The target is a DUF4154 domain-containing protein from Sphingomonas.

Target sequence: MSRRFALWLLPIALLAPALARAQGASETAVEAAFLAKFGAYVTWPGGGGPIVICAVGRDVLGDALDRATAGQQIDGRGLVVRKLDSVDRNSGCTIAYIAGSPRQSVSAALAALRSAPVLTVTDSRWSSARGMIHFQIANDRVRFHIDDKAAAESGLGISSKLLALALSVRPRSGR

Starting minibinder: SEEEKAKGKAQLNYIQFMLDITEENEEDFKDIYNLIVKYLKELGEKFGLVLDEEKLEKMTPKEQYEYLKKFSEKLDEVINQ

Computed backbone of the complex, before any changes:
């Protein structure tokens, strides 16, 4: 009876999870870096105080958002991360990244923030509902769509530099 | 062609934005470094610029950032010609 020693496959199986984790971290890292820098390209009415980035719903950004914001400032304003199960206009958010959850759908969170001076950010991986910035993976790149009309209705300004990078822009005037 | 130049410029603007947003955060740069190298390598090949990956692998993150930033600036000059 010949012994079967065809199981040199175990080393390969151990490597696969690490590679998958590293690839997912790259897209997440890009989104987190964008979130940490959006304050440099967006203007809010009023101003002052820290830039509060709310991660709303499922914690899909994890440590990447914490790394992107640690020790960072935009025009002397520090960055603060808050992780919330749900959001409304009294949550103190400057930016809201909305992943959704059973407690509050993406659409419900967007409705709760309608016309509030909060930059709403969504992602096509979690919902088809679109905030003012809607992330989409296109050709292995983290890209985004911008709803500049919704931004204007909330009193926000978005720089032409950021608008020029968008896959599409819903214009604030007449379109 | 003019269409190829326009597409190259748009791709370069995106890559330069990725570099800009990581300038002040080394951990962000390290997390997305491989994507930036991939994008610049692909775009550079289209316009006749070769990225020295072997040299990059021997550099510190700060040196890698500066190399990639300079490469992107040179590529911008080539595309605008």
């Amino acid at each position: 009876m010949s012994r079967r020693f065809a199981l040199w496959l175990l080393p390969i199986a151990l490597l696969a999870p690490a590679l998958a984790r590293a690839q997912g971290a790259s897209e997440t890292a890009v989104e987190a870096a964008f979130l940490a820098k959006f304050g440099a390209y967006v203007t809010w009415p009023g101003g002052g105080g820290p830039i509060v980035i709310c991660a709303v719903g499922r914690d899909v950004l994890g440590d990447a958002l914490d790394r992107a914001t640690a020790g960072q400032q935009i025009d002397g304003r520090g960055l603060v991360v808050r992780k919330l199960d749900s959001v409304d206009r009294n949550s103190g958010c400057t930016i809201a990244y909305i992943a959704g959850s059973p407690r509050q759908s993406v659409s419900a969170a967007l409705a709760a923030l309608r016309s509030a001076p909060v930059l709403t950010v969504t992602d096509s991986r979690w919902s088809s509902a679109r905030g003012m910035i809607h992330f989409q993976i296109a050709n292995d790149r983290v890209r985004f769509h911008i709803d500049d009309k919704a931004a204007a209705e909330s009193g926000l300004g978005i720089s032409s530099k950021l608008l020029a990078l968008a896959l599409s822009v819903r214009p604030r005037s007449g379109r | 062609s003019e269409e190829e130049k326009a597409k190259g410029k748009a791709q370069l603007n995106y890559i330069q934005f990725m570099l800009d947003i990581t300038e002040e955060n080394e951990e962000d740069f390290k997390d997305i470094y491989n994507l930036i190298v991939k994008y610049l390598k692909e775009l550079g090949e289209k316009f006749g610029l070769v990225l020295d990956e072997e040299k990059l692998e021997k550099m510190t993150p700060k040196e890698q950032y500066e190399y990639l930033k300079k490469f992107s600036e040179k590529l911008d000059e080539v595309i605008n010609q």

Nothing here has been measured in a lab: all structures and effects on binding are computed predictions.

## Mutant 1: Y14→W and D28→W

The starting design is our first baseline. Its Y14, on helix 1, rests against target R141, V142 and R143 and hydrogen-bonds to the V142 backbone. Its D28, on helix 2, touches target A33 and A68. Are Y14→W and D28→W likely to hurt the interaction?

Result: Yes, they are predicted to hurt it badly. No reliable bound arrangement emerges. Tryptophan may be too bulky at either site, but the two effects can't be separated.

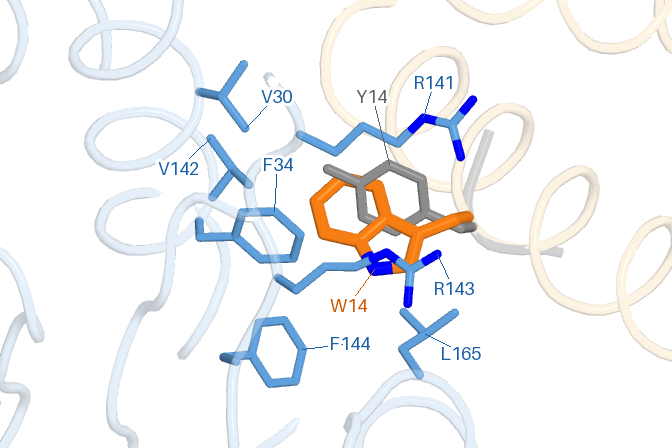
Y14→W near target R141, V142 and R143, with the old side chain gray, the new one orange and target residues blue. In every panel, a dashed line is a polar contact in that particular model; the discussion ignores those that don't recur across predictions.

## Mutant 2: F17→L and I32→M

Binder F17, on helix 1, nestles among target F34, Y41, L162 and L165, while I32, on helix 2, meets target A29 and V30. How would F17→L and I32→M change the interaction?

Result: They are predicted to weaken it. The binder's placement becomes uncertain. Both replacements are hydrophobic, which suggests that shape also matters at one or both positions.

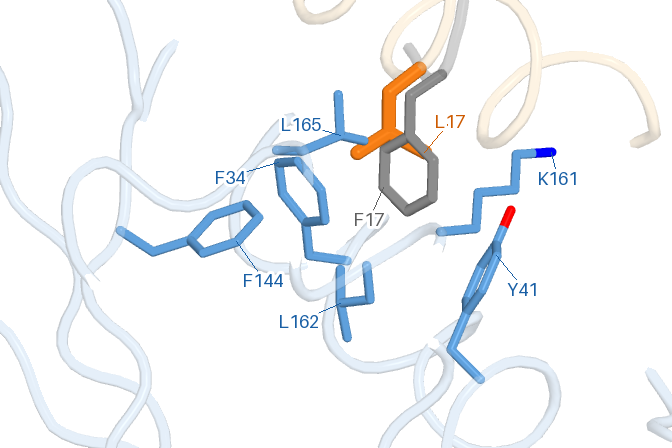
F17→L among target F34, Y41, L162 and L165.

## Mutant 3: I21→R and D31→E

On helix 1, binder I21 lies against target A33, F34 and K37. On helix 2, D31 touches target A29 and forms a salt bridge with R67. Is binding gained or reduced with I21→R and D31→E?

Result: Greatly reduced, in the prediction. There is no dependable complex to inspect. Arginine would bring a positive charge to a largely nonpolar patch beside a lysine, though D31→E could also contribute.

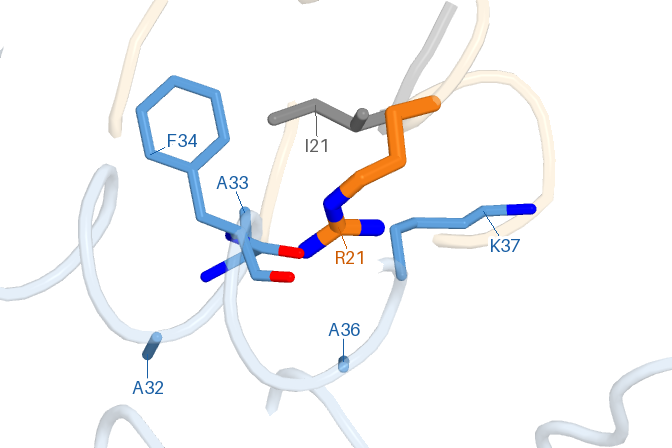
I21→R, overlaid on the baseline's pose, near target A33, F34 and K37.

## Mutant 4: K38→F

Binder K38, on helix 2, forms a salt bridge with target D140. Is K38→F a favorable change for binding?

Result: No, it is predicted to be highly unfavorable. The mutant finds no convincing position on the target. Phenylalanine cannot pair with aspartate's charge, so the missing bridge is a likely cause.

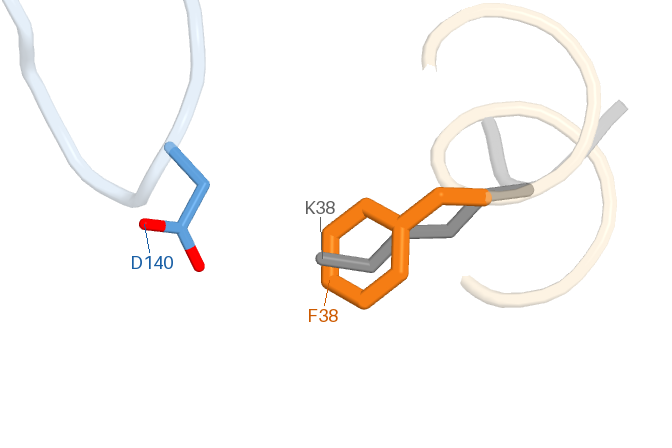
K38→F beside target D140.

## Mutant 5: Y14→M and I21→R

Binder Y14 lies along the target strand from R141 to R143, and I21 covers target A33, F34 and K37. Is the binder worse than the baseline after Y14→M and I21→R?

Result: Yes, its predicted binding is far worse. How it would dock is unclear. Losing tyrosine's ring and hydroxyl could be costly, as could burying arginine's charge.

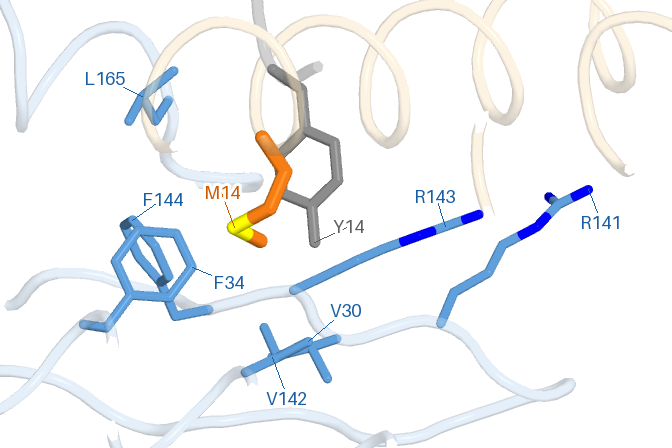
Y14→M near target R141, V142 and R143.

## Mutant 6: I21→L

I21→L changes only the branching of the binder side chain facing target A33, F34 and K37. Is it likely to hurt the interaction?

Result: Yes, the predicted harm is large. No trustworthy pose shows why. Since leucine matches isoleucine in size and greasiness, this patch may be sensitive to exact shape.

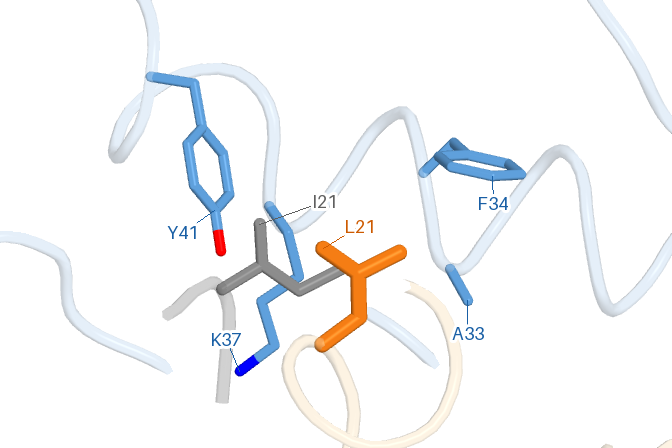
I21→L beside target A33, F34 and K37.

## Mutant 7: F17→D

Binder F17 sits against target F34, Y41, L162 and L165. How would F17→D change the interaction?

Result: It would weaken it sharply, according to the model. The complex is poorly defined. A short, charged aspartate probably cannot fill the ring's space and is costly to bury among hydrophobic neighbors.

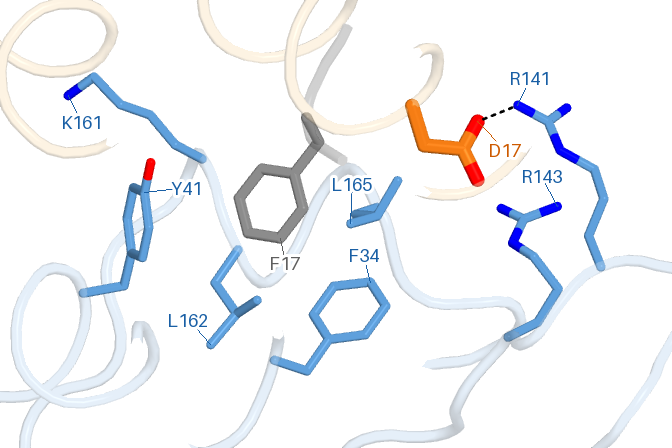
F17→D among target F34, Y41, L162 and L165.

## Mutant 8: N25→F

In the loop between helices 1 and 2, binder N25 hydrogen-bonds to the backbone of target R67 and A68. Is binding gained or reduced with N25→F?

Result: Predicted binding is reduced. The mutant can't be placed with confidence, plausibly because a phenyl ring cannot replace the amide's hydrogen bonds.

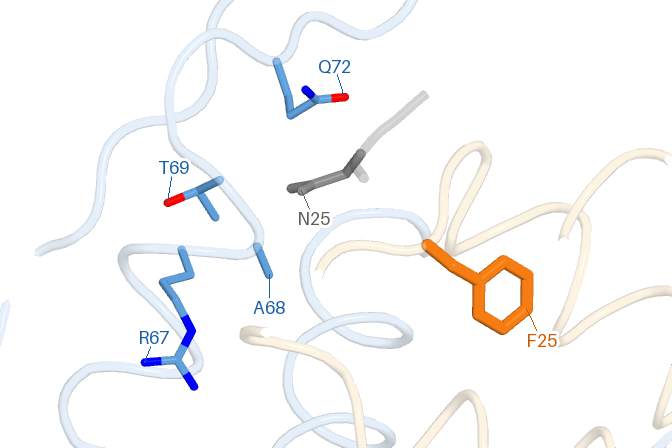
N25→F, overlaid on the baseline's pose, near target R67, A68 and Q72.

## Mutant 9: L35→H

Binder L35, on helix 2, leans on target S26. Is L35→H a favorable change?

Result: It is predicted to be about neutral, so the baseline keeps leucine. H35 touches target S26 and V30, and binder M18 also settles against V30. The site seems to tolerate a more polar residue, but extra contacts don't guarantee a gain.

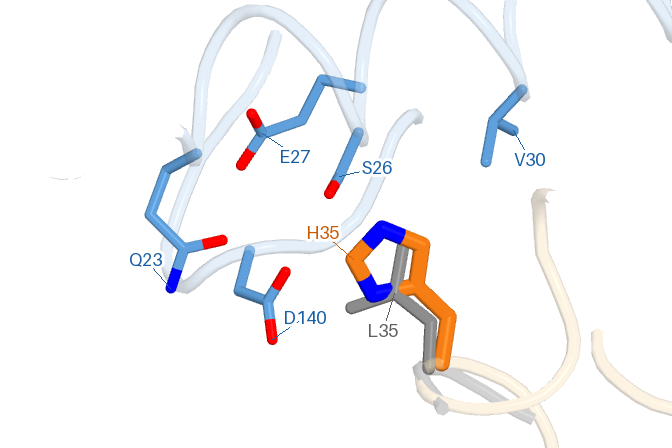
L35→H near target S26 and V30.

## Mutant 10: E24→D

Binder E24, in the loop, hydrogen-bonds through its backbone to target Q72. Is the binder worse than the baseline after E24→D?

Result: No, it is predicted to bind far better, and this becomes the baseline. D24 only grazes target Q72, so the contacts don't explain the gain. Perhaps the shorter side chain favors a loop shape suited to binding.

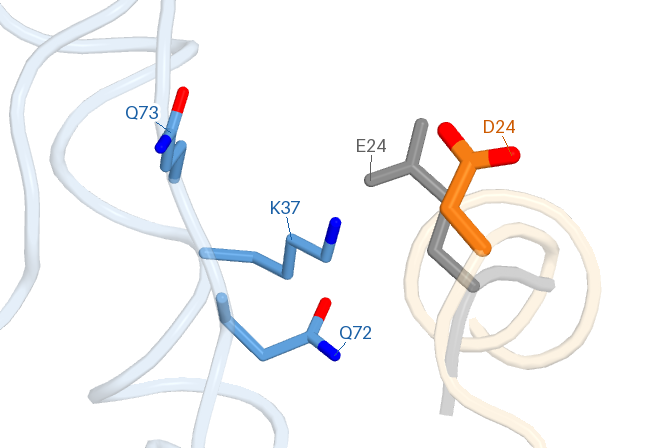
E24→D near target K37, Q72 and Q73.

## Mutant 11: M18→L and D31→E

In this baseline, M18 on helix 1 just brushes target V30 and F34, while D31 forms a salt bridge with target R67. Are M18→L and D31→E likely to hurt the interaction?

Result: No, they are predicted to help, and both are carried forward. L18 rests against target F34, and E31 keeps the bridge while reaching target A29. Binder F17 also gains contact with target K161, and Y14 loses its contact with target F34. Snugger packing by leucine, glutamate's longer reach, or both may be responsible.

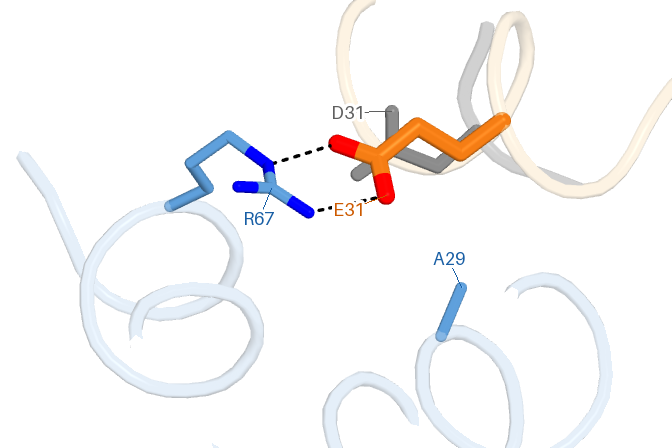
D31→E beside target A29 and R67.

## Mutant 12: Q11→F and N25→E

Binder Q11, on helix 1, scarcely reaches target R141. Binder N25 now hydrogen-bonds to the backbone of target A68 and touches Q72. How would Q11→F and N25→E change the interaction?

Result: They are predicted to weaken it greatly. F11 lies against target R141, but E25 makes no lasting contact. Binder L18 and D28 lose their packing against target F34 and A33, respectively, and K38 loses its bridge to target D140. Removing the loop's hydrogen bond may loosen the wider interface, although F11 could also shift it.

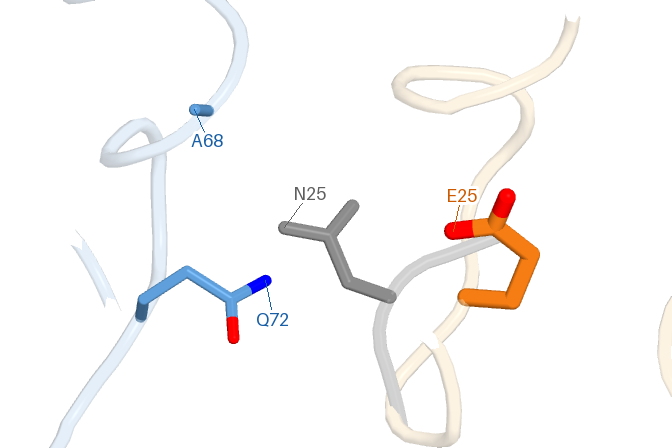
N25→E near target A68 and Q72.

## Mutant 13: E31→Y and I32→F

Binder E31 touches target A29 and pairs with R67, while I32 sits against target A29 and V30. Is binding gained or reduced with E31→Y and I32→F?

Result: Predicted binding falls steeply. No clear docking arrangement remains. Tyrosine gives up the negative charge, and either ring may crowd the target helix.

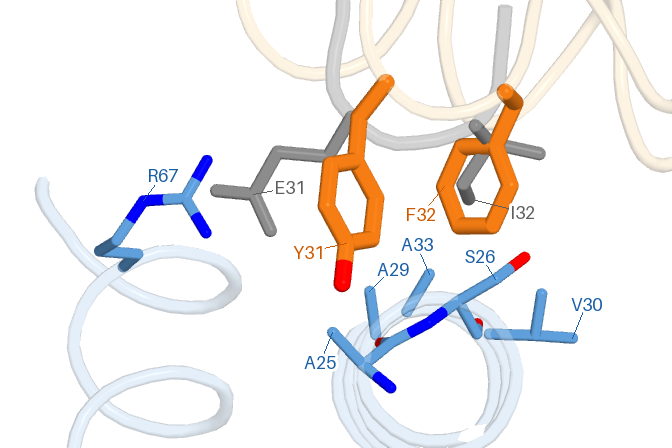
E31→Y and I32→F near target A29, V30 and R67.

## Mutant 14: D28→T

Binder D28 lies against target A33 and A68. Is D28→T a favorable change?

Result: Yes, it is predicted to be favorable, and it joins the baseline. T28 keeps only the contact with target A33, while binder E31 now packs against target R67 as well as pairing with it. A small, uncharged side chain with a methyl group probably suits this alanine surface better than a carboxylate does.

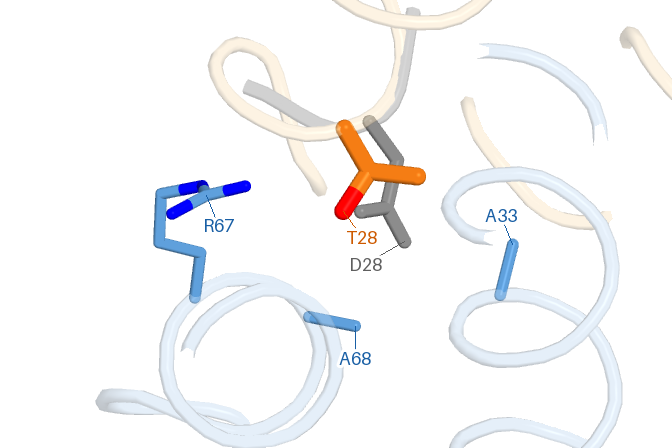
D28→T near target A33, R67 and A68.

## Mutant 15: I21→W

Binder I21 still meets target A33, F34 and K37. Is the binder worse than the baseline after I21→W?

Result: Yes, it is expected to bind far worse. W21 keeps those neighbors, adds target F38 and Y41, and makes a backbone hydrogen bond to K37. However, binder D20 loses its salt bridge with target K161. The large ring may disturb the surrounding fit, consistent with the shape sensitivity that leucine suggests.

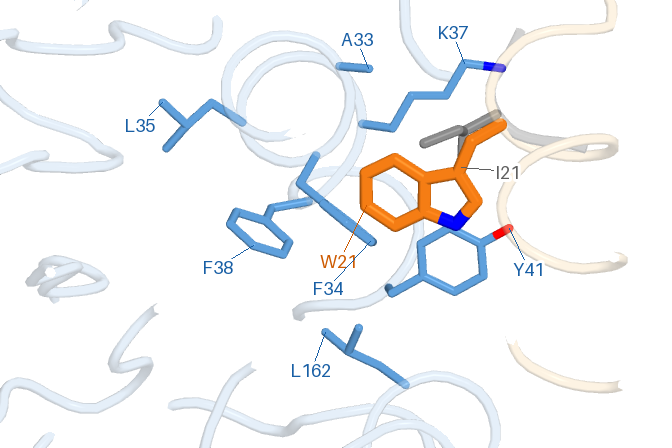
I21→W among target A33, F34, K37, F38 and Y41.

## Mutant 16: F17→Y and E42→A

Binder F17 contacts target F34, Y41, K161, L162 and L165, whereas E42, on helix 2, has no stable partner on the target. Are F17→Y and E42→A likely to hurt the interaction?

Result: Yes, severely, in the prediction. Y17 keeps target F34, Y41 and L165 but loses K161 and L162, and A42 has no stable partner either. The added hydroxyl may fit poorly in this hydrophobic patch, though an indirect effect of E42→A is possible.

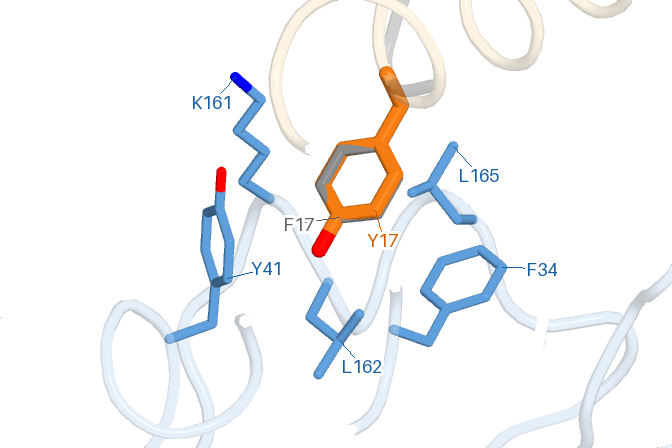
F17→Y among target F34, Y41, K161, L162 and L165.

## What this target wants

The best design in the series is mutant 14, which carries M18→L, E24→D, D28→T and D31→E. Its interface is modelled with confidence, and it is predicted to bind far better than the start.

Final sequence: SEEEKAKGKAQLNYIQFLLDITEDNEETFKEIYNLIVKYLKELGEKFGLVLDEEKLEKMTPKEQYEYLKKFSEKLDEVINQ

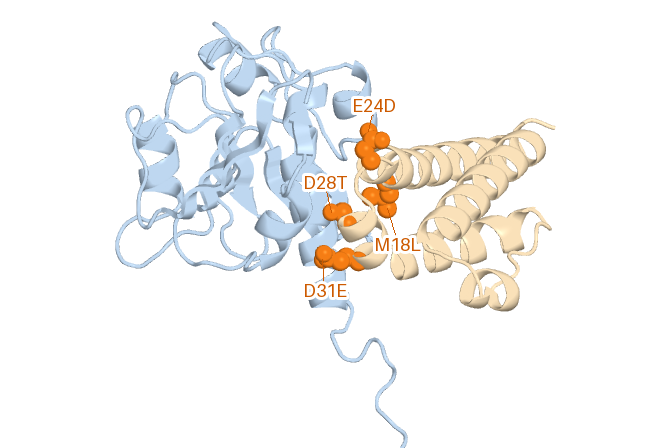
The final complex, with the target pale blue, the binder pale orange and side chains that differ from the start as orange spheres.

The predictions favor a closely fitted hydrophobic face on binder helix 1: Y14 along the target strand at V142, F17 among target F34, Y41, L162 and L165, and I21 against target A33, F34 and K37. Isoleucine at 21 beats even leucine. Binder L18 and I32 extend the packing, although they, like Y14, are tested only in paired mutations.

In the binder's loop, the predictions favor aspartate at 24 and a hydrogen-bonding asparagine at 25, followed by a small, neutral threonine at 28. Salt bridges join binder D20, E31 and K38 to target K161, R67 and D140, respectively. Binder Y39, never varied, hydrogen-bonds to the target's D140 backbone, and position 35 accepts leucine or histidine.

The predictions argue against putting charge into the hydrophobic face or trading polar anchors for aromatic rings. They also discourage adding bulk just to touch more of the target.